The Ridge of Leucines: a Minibinder on an Oxidase-Family Domain

Let us begin with the surface the binder covers. It is a mostly greasy patch, built from leucines, a proline and a phenylalanine, with a few polar groups around them: threonines, a serine and one aspartate. The target is the pyridoxamine 5'-phosphate oxidase N-terminal domain-containing protein from unclassified Oleiphilus, and the sequence may be one domain of it. The binder is a helical minibinder of 88 residues. Everything said here about structure and binding was computed, not measured.

Target sequence: MAKNPEISTEQIQTEIAELNEQIQTLQLATLGKDKEPCISYTPFLKTGSAYYIFISQLATHTHNLLAHPSLSILIIEDEDKSKNVFARKRLNLKCKAEELKQEDPEWNNILDGFEKRHGNTVKLLRSLPDFHLFRLTAVSGTYVKGFGQAFELTGDDIKHIKA
Starting binder sequence: MSEEEKLSKEFDESVERLLGLSPENEGIKKQLEWLEKNVSKESRQILQKGTIEIIDEVEAAKSEEERQEIIDELRQLLNAVPGDKWNN

The two are predicted to dock like this:
Amino acid sequence: MAKNPEISTEQIQTEIAELNEQIQTLQLATLGKDKEPCISYTPFLKTGSAYYIFISQLATHTHNLLAHPSLSILIIEDEDKSKNVFARKRLNLKCKAEELKQEDPEWNNILDGFEKRHGNTVKLLRSLPDFHLFRLTAVSGTYVKGFGQAFELTGDDIKHIKA
Amino acid sequence: MSEEEKLSKEFDESVERLLGLSPENEGIKKQLEWLEKNVSKESRQILQKGTIEIIDEVEAAKSEEERQEIIDELRQLLNAVPGDKWNN
């Protein structure tokens, strides 16, 4: 009985890129004022090695990230696309947040990409001083594509998680 | 009358014209009132100017389909500014 070849790093990276393209928002867990967990969601852009979010100063998660820049994010397939609700395809990342300012050289390029992905609303939002751009850099994470198919992500390393 | 007061009056008049187009637009006024109390003064003025321009586009639209698309864009903008506060 022959086993399937090991899933390549390149295949997993391609699947993650496809998930990032298909899903428009990420869910994020931020640390609240009393170290309470806070859950929210927002549109995102994946470009280069980082995830980007552009969020309102009025939002609780913005205050949380300004005070404590560690967070987790979840990118998960829609329920109606899943064959098994216990094994939805998903990416869970532990990240560090860095705020970018309008003076940063990457600001316009990133927000041009955000506008292309999420539409003309971004054009007015990016003129508001009340919006904050965060670069989210993944430290580690897990990619799950099915039962028994979970992969640990650490920098460039991808390892199949065995029971 | 200050420039801020002139802008706010023009904004209020534009919103009333939008409401006159359809009762479905009533939620827009409520969202705008909340934003006026909660955003910075600078953001308020930018949003007021942008909203006036969008409402002018609604009034200039050549079809009902185009008009509804522009109104939907305005709704998208108004939902994005508070972020997750609508759910609190």

In the starting model, the greasy contacts came mainly from two binder helices. On helix 3, Ile46 lay against target Ser127 and Leu128, Leu47 also met Leu128, and Glu42 rested on Pro129. On helix 4, Leu77 sat among target Thr121, Leu124 and Leu125, Ala80 touched Leu125, and Val81 covered Phe131. Binder Trp34, on helix 2, covered target Leu58.

Polar contacts framed this core. Binder Ser40 and Ser43 hydrogen-bonded to target Asp130, Gln76 to Thr121, and Asp84 and Lys85 to Thr60. The backbone of Val81 also bonded to target Ser56. The starting design was the first reference; a mutant replaced it only by scoring higher.

1. The first mutant carried two mutations, Ser40 to Gly and Val81 to Ile. It scored below the reference, which stayed in place. Ser40, in a loop, had bonded to target Asp130 through both its backbone and its side chain, while Val81 had covered Phe131. The mutant could not be placed reliably on the target, so its new contacts are unknown. One likely cost is that glycine has no side chain with which to bond to Asp130.

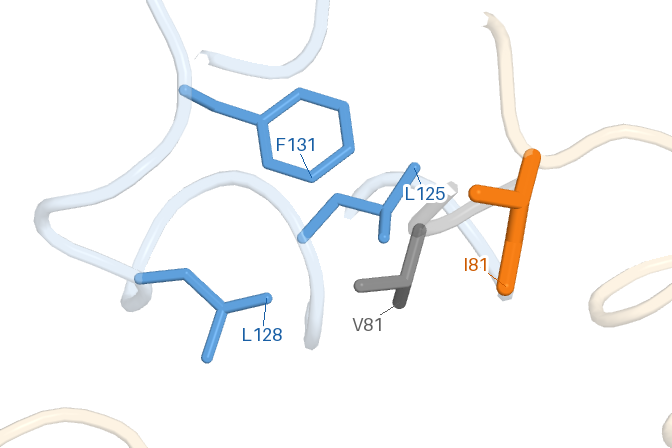
Close-up of Val81 to Ile, laid onto the earlier design's pose, with the old side chain in gray, the new one in orange and target Leu125, Leu128 and Phe131 in blue. The close-ups each come from a single predicted structure, whose polar contacts are dashed; a bond that most other predictions lack is treated as absent in the text.

2. Next came Ile46 to Leu, Leu77 to Phe and Gly83 to Ala. This mutant was predicted to impair binding, and the reference was kept. Ile46 had met target Ser127 and Leu128, Leu77 had filled the space by Thr121, Leu124 and Leu125, and Gly83 had only brushed Ser56. Again the model gave no dependable placement. All three replacements were nonpolar, so greasiness alone was not enough; the larger, flat ring of phenylalanine may have suited the leucine site poorly.

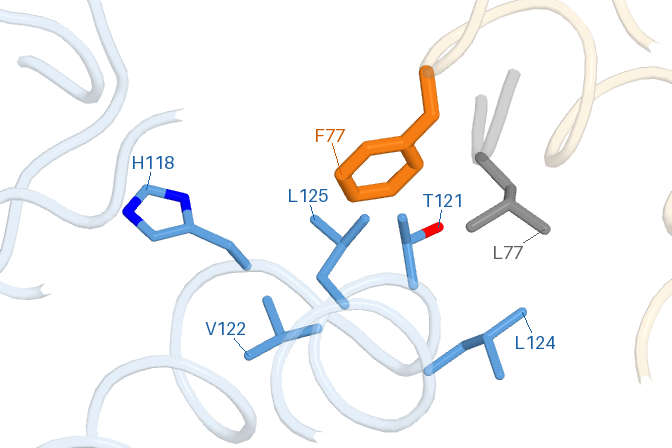
Close-up of Leu77 to Phe, laid onto the earlier design's pose, with target His118, Thr121, Val122, Leu124 and Leu125.

3. The third mutant combined Ile46 to Ala, Ala80 to Arg and Asp84 to Ser. It scored far below the reference, so none of these mutations was carried forward. In the reference, Ala80 lay against target Leu125, and Asp84 touched Ala59 and bonded to the backbone of Thr60. No trustworthy bound pose emerged for the mutant. A long, charged arginine facing Leu125 was probably unwelcome, though the other two mutations may have contributed to the loss.

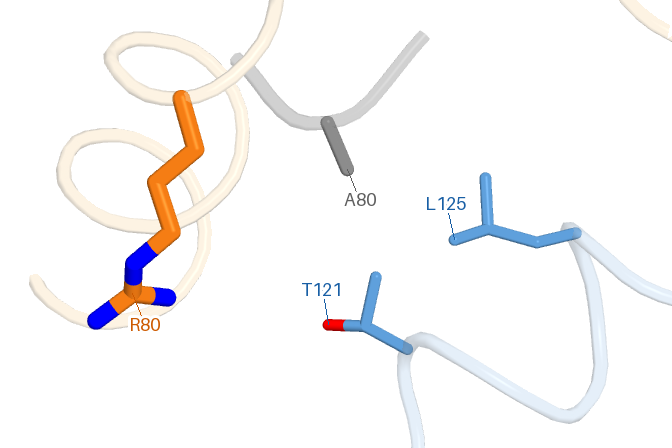
Close-up of Ala80 to Arg, laid onto the earlier design's pose, with target Thr121 and Leu125.

4. Then Val39 to Ala, Arg44 to Trp and Gln76 to Glu were made together. The mutant was predicted to impair binding severely, and the reference stood. Val39 had made only slight contact with target Leu58 and Asp130, and Arg44 had no lasting contact at all. Gln76 was the more engaged residue, touching target Thr121 and hydrogen-bonding to it. The mutant's pose was too uncertain to read. Replacing a neutral amide with a negative charge at position 76 may have been part of the problem.

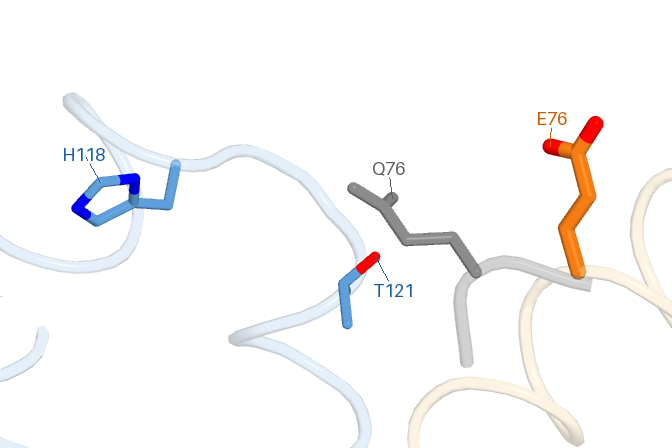
Close-up of Gln76 to Glu, with target His118 and Thr121.

5. The fifth mutant had Glu42 to Leu, Leu77 to Tyr and Ala80 to Ile. It scored far below the reference, which was retained. Glu42 had rested on target Pro129, while Leu77 and Ala80 together covered the stretch from Thr121 to Leu125. Where the new side chains would settle could not be predicted with confidence. Tyrosine brings a polar hydroxyl as well as a ring to a leucine-lined site, a plausible handicap, but the three mutations cannot be separated.

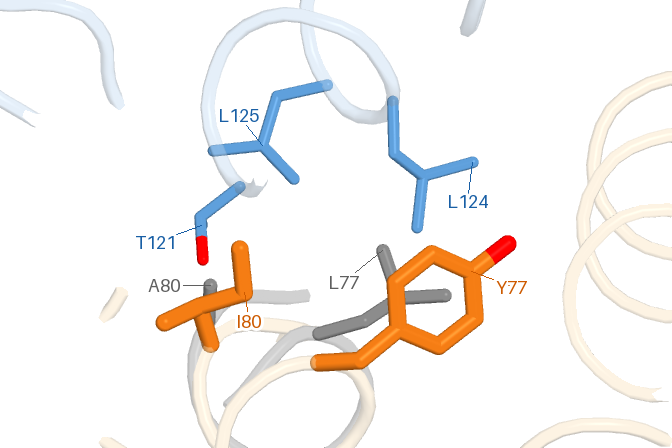
Close-up of Ala80 to Ile and Leu77 to Tyr, with target Thr121, Leu124 and Leu125.

6. Here the mutations were Leu77 to Glu, Ala80 to Asp and Lys85 to Ala. Predicted binding was strongly impaired, and the reference went on unchanged. Leu77 and Ala80 had both faced target leucines, and Lys85 had covered Leu58 while bonding to Thr60. The mutant had no reliable bound pose. The likeliest reason is simple: two negative charges were set against the greasy side chains of Leu124 and Leu125.

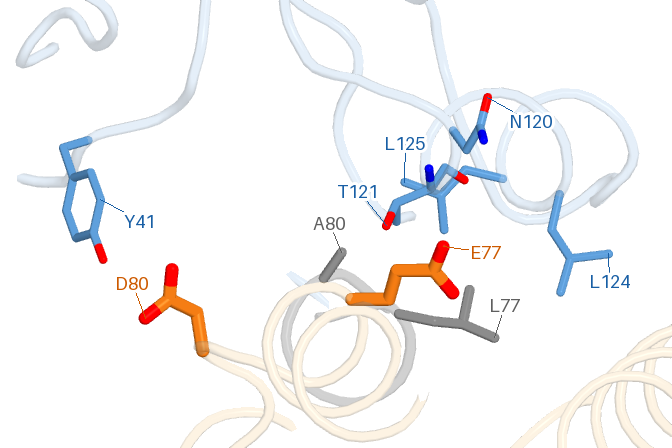
Close-up of Leu77 to Glu and Ala80 to Asp, laid onto the earlier design's pose, with target Tyr41, Asn120, Thr121, Leu124 and Leu125.

7. The seventh mutant joined Glu42 to Leu, Asp84 to Thr and Lys85 to Arg. It fell far below the reference, and all three mutations were dropped. Asp84 and Lys85 had worked side by side on target Thr60, with Asp84 also touching Ala59 and Lys85 touching Leu58. The replacement contacts could not be resolved. Arginine kept the positive charge at position 85, but threonine removed the negative charge at 84, which may have weakened the polar edge.

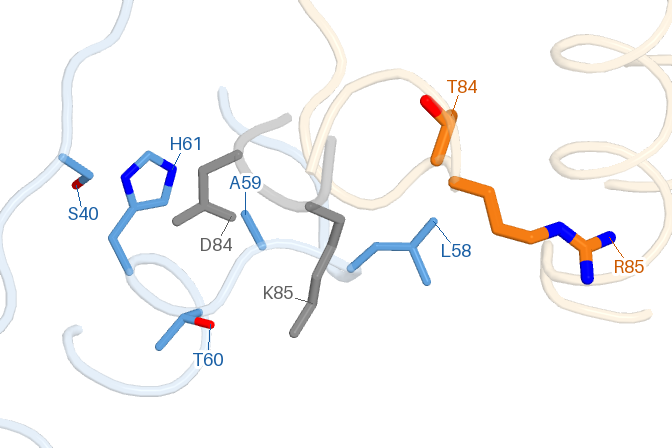
Close-up of Asp84 to Thr and Lys85 to Arg, laid onto the earlier design's pose, with target Ser40, Leu58, Ala59, Thr60 and His61.

8. Asn38 to Tyr and Gln76 to Glu made up the eighth mutant. It too was predicted to bind much less well than the reference, which remained. Asn38 had made a light contact with target Leu58, and Gln76 had its hydrogen bond to Thr121. No firm pose was obtained. This was the second poor result with glutamate at 76, consistent with a negative charge being disfavored there, although tyrosine at 38 changed at the same time.

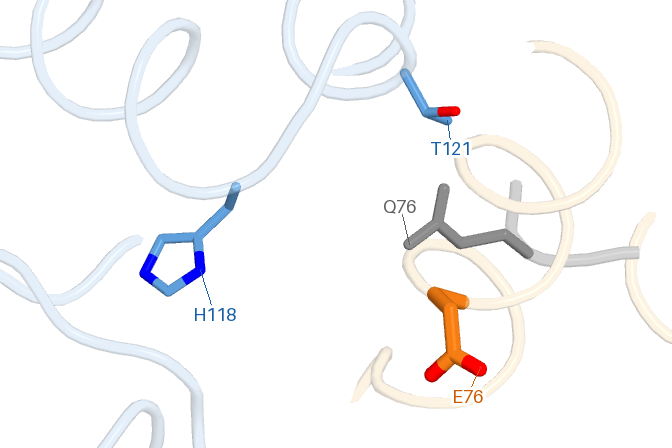
Close-up of Gln76 to Glu, with target His118 and Thr121.

9. Ser43 to Leu, Leu47 to Trp and Val81 to Thr followed. The mutant scored far below the reference, so the starting design was still the one to beat. Ser43 had bonded to target Asp130, Leu47 had lain against Leu128, and Val81 had covered Phe131. The model could not settle on a pose. Tryptophan is much larger than leucine and may have crowded the surface near Leu128, but no single mutation can be blamed.

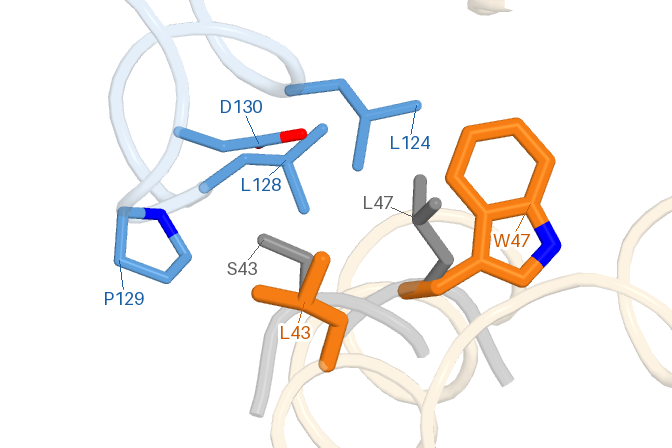
Close-up of Leu47 to Trp and Ser43 to Leu, with target Leu124, Leu128, Pro129 and Asp130.

10. The tenth mutant carried Ser14 to Ala, Thr51 to Val and Pro82 to Ser. It scored far above the reference and took its place, with all three mutations carried forward. Positions 14 and 51 had no steady target contact before or after. Pro82 had lightly touched target Ser56, Leu58 and Ala59; Ser82 kept only a light touch on Leu58. Leu47 also loosened its hold on Leu128. The contacts therefore do not explain the large predicted gain, and the trio was never split.

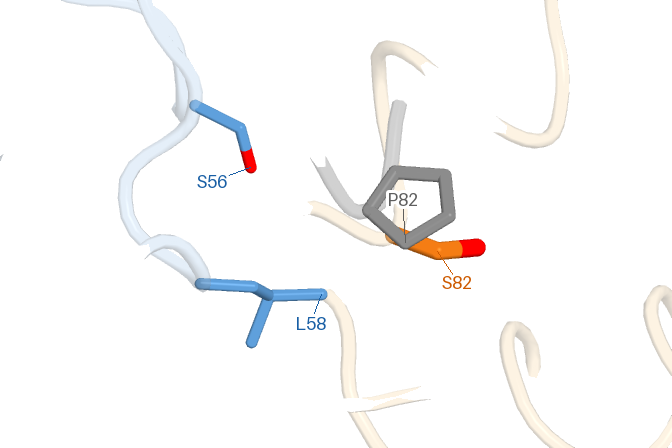
Close-up of Pro82 to Ser, with target Ser56 and Leu58.

11. On this new reference, Ser43 to Phe and Leu47 to Arg were tried. The mutant was predicted to impair binding strongly and was set aside. Phe43 lay against target Pro129, and Arg47 formed a salt bridge with Asp130. Binder Val39, Glu73 and Gln76 gained contacts with Leu58, Asn120 and Thr121, while Asn38 lost Leu58 and Ser40 lost both bonds to Asp130. The added contacts did not rescue the score. Perhaps arginine's charge was costly beside target Leu124 and Leu128.

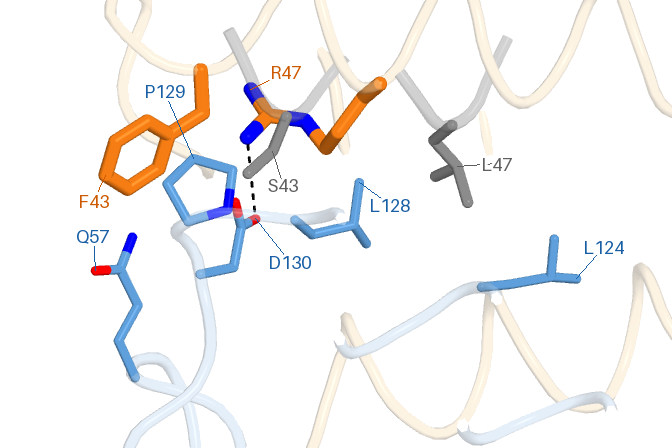
Close-up of Ser43 to Phe and Leu47 to Arg, with target Gln57, Leu124, Leu128, Pro129 and Asp130.

12. The next mutant had Glu42 to Gln, Glu73 to Lys and Ala80 to Ile. It scored below the reference, which held. Gln42 still rested on target Pro129, Lys73 gave up a faint contact with Thr121, and Ile80 reached Phe131 as well as Leu125. On paper, isoleucine made more greasy contact than alanine had, so the contacts do not account for the decline.

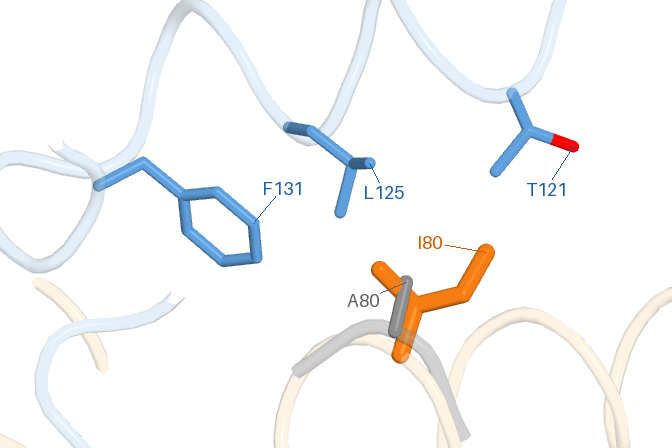
Close-up of Ala80 to Ile, with target Thr121, Leu125 and Phe131.

13. Ser43 to Met and Glu73 to Asn came next. Predicted binding dropped sharply, and the reference was unchanged. Met43 spread over target Leu128, Pro129 and Asp130 but gave up serine's hydrogen bond to Asp130. Asn73 kept the same slight contact with Thr121. Elsewhere, Asn38 let go of Leu58, and the backbone of Ser40 lost its bond to Asp130. Those losses may matter, but they do not clearly explain so large a fall.

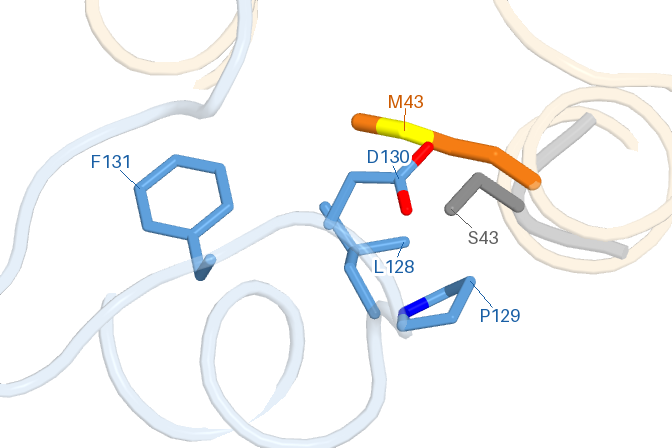
Close-up of Ser43 to Met, with target Leu128, Pro129, Asp130 and Phe131.

14. Ser43 to Val was then paired with Trp86 to Phe. This mutant was predicted to improve binding and became the reference, keeping both mutations. Val43 lay against target Pro129 and Asp130, without serine's hydrogen bond. Asn38 again lost Leu58, and Ser40 lost both bonds to Asp130, but Lys85 gained a bond to the backbone of Leu58. Residue 86 had no steady contact either way. A compact, nonpolar valine may suit Pro129, though the pair was not separated.

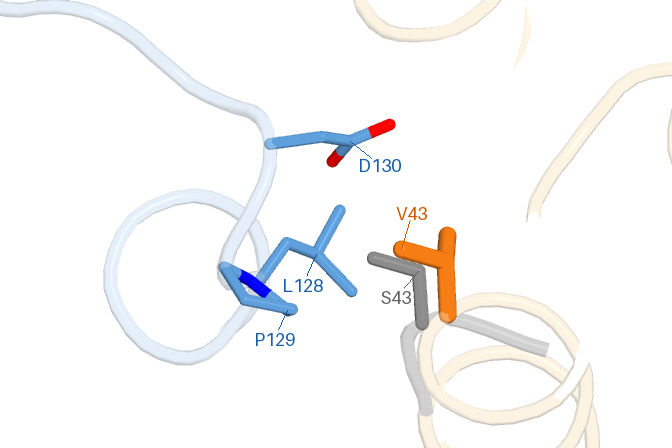
Close-up of Ser43 to Val, with target Leu128, Pro129 and Asp130.

15. Starting from that reference, Val43 to Trp was combined with Val81 to Gly. The mutant scored far below it and was not adopted. Val43 had met target Pro129 and Asp130, while Val81 had covered Phe131 and bonded to Ser56 through its backbone. The mutant's placement was unreliable. Glycine removed the side chain that had covered Phe131, a probable loss, while the much bulkier tryptophan may have added to the trouble.

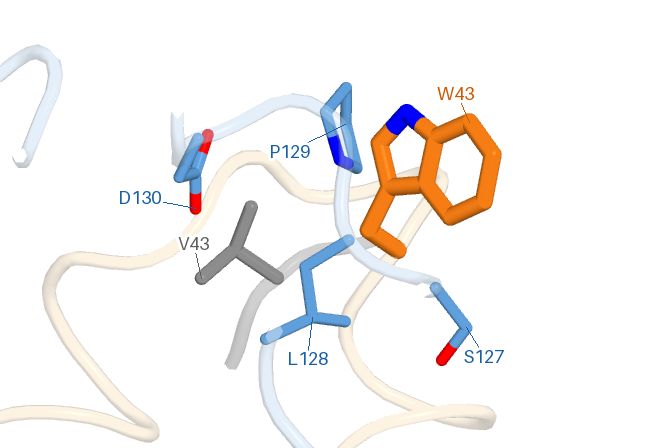
Close-up of Val43 to Trp, with target Ser127, Leu128, Pro129 and Asp130.

The best design overall was therefore the mutant with Ser43 to Val and Trp86 to Phe, built on Ser14 to Ala, Thr51 to Val and Pro82 to Ser. It scored far above the starting design, and its interface was predicted with confidence.

Final binder sequence: MSEEEKLSKEFDEAVERLLGLSPENEGIKKQLEWLEKNVSKEVRQILQKGVIEIIDEVEAAKSEEERQEIIDELRQLLNAVSGDKFNN

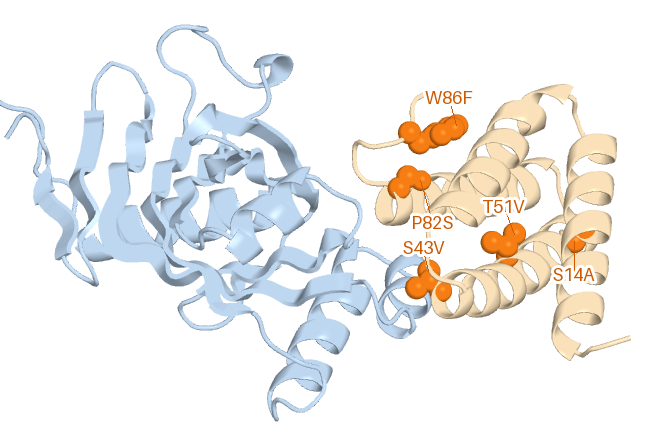
The whole final complex, with the target in pale blue, the binder in pale orange and the side chains that differ from the start as orange spheres.

What, then, does this target want from a binder? The predictions favor a fitted, nonpolar core. Leucine at binder position 77 served target Leu124 and Leu125; phenylalanine, tyrosine and glutamate all appeared in poorer mutants. Alanine at 80 suited Leu125, and neither charged residues nor the larger isoleucine appeared in a better design. Valine at 81 suited Phe131, while isoleucine, threonine and glycine came with losses. Isoleucine at 46 is worth keeping against Leu128.

At position 43, facing Pro129 and Asp130, the predictions favor a small side chain: valine was in the best design, and leucine, phenylalanine, methionine and tryptophan were all in worse ones. Losing the serine bonds to Asp130 did not prevent improvement, so those bonds seem dispensable in that setting.

At the polar edge, the advice is to keep Asp84 and Lys85 for Thr60 and the backbone of Leu58, and to avoid glutamate at 76 near Thr121. Glu42 on Pro129 and Trp34 on Leu58 also belong to the final interface, though Trp34 was never varied. Every mutant combined several mutations, so these are leanings for single positions, not proofs. The largest gain came with changes that had little or no target contact, a reminder that the interface is not the whole story.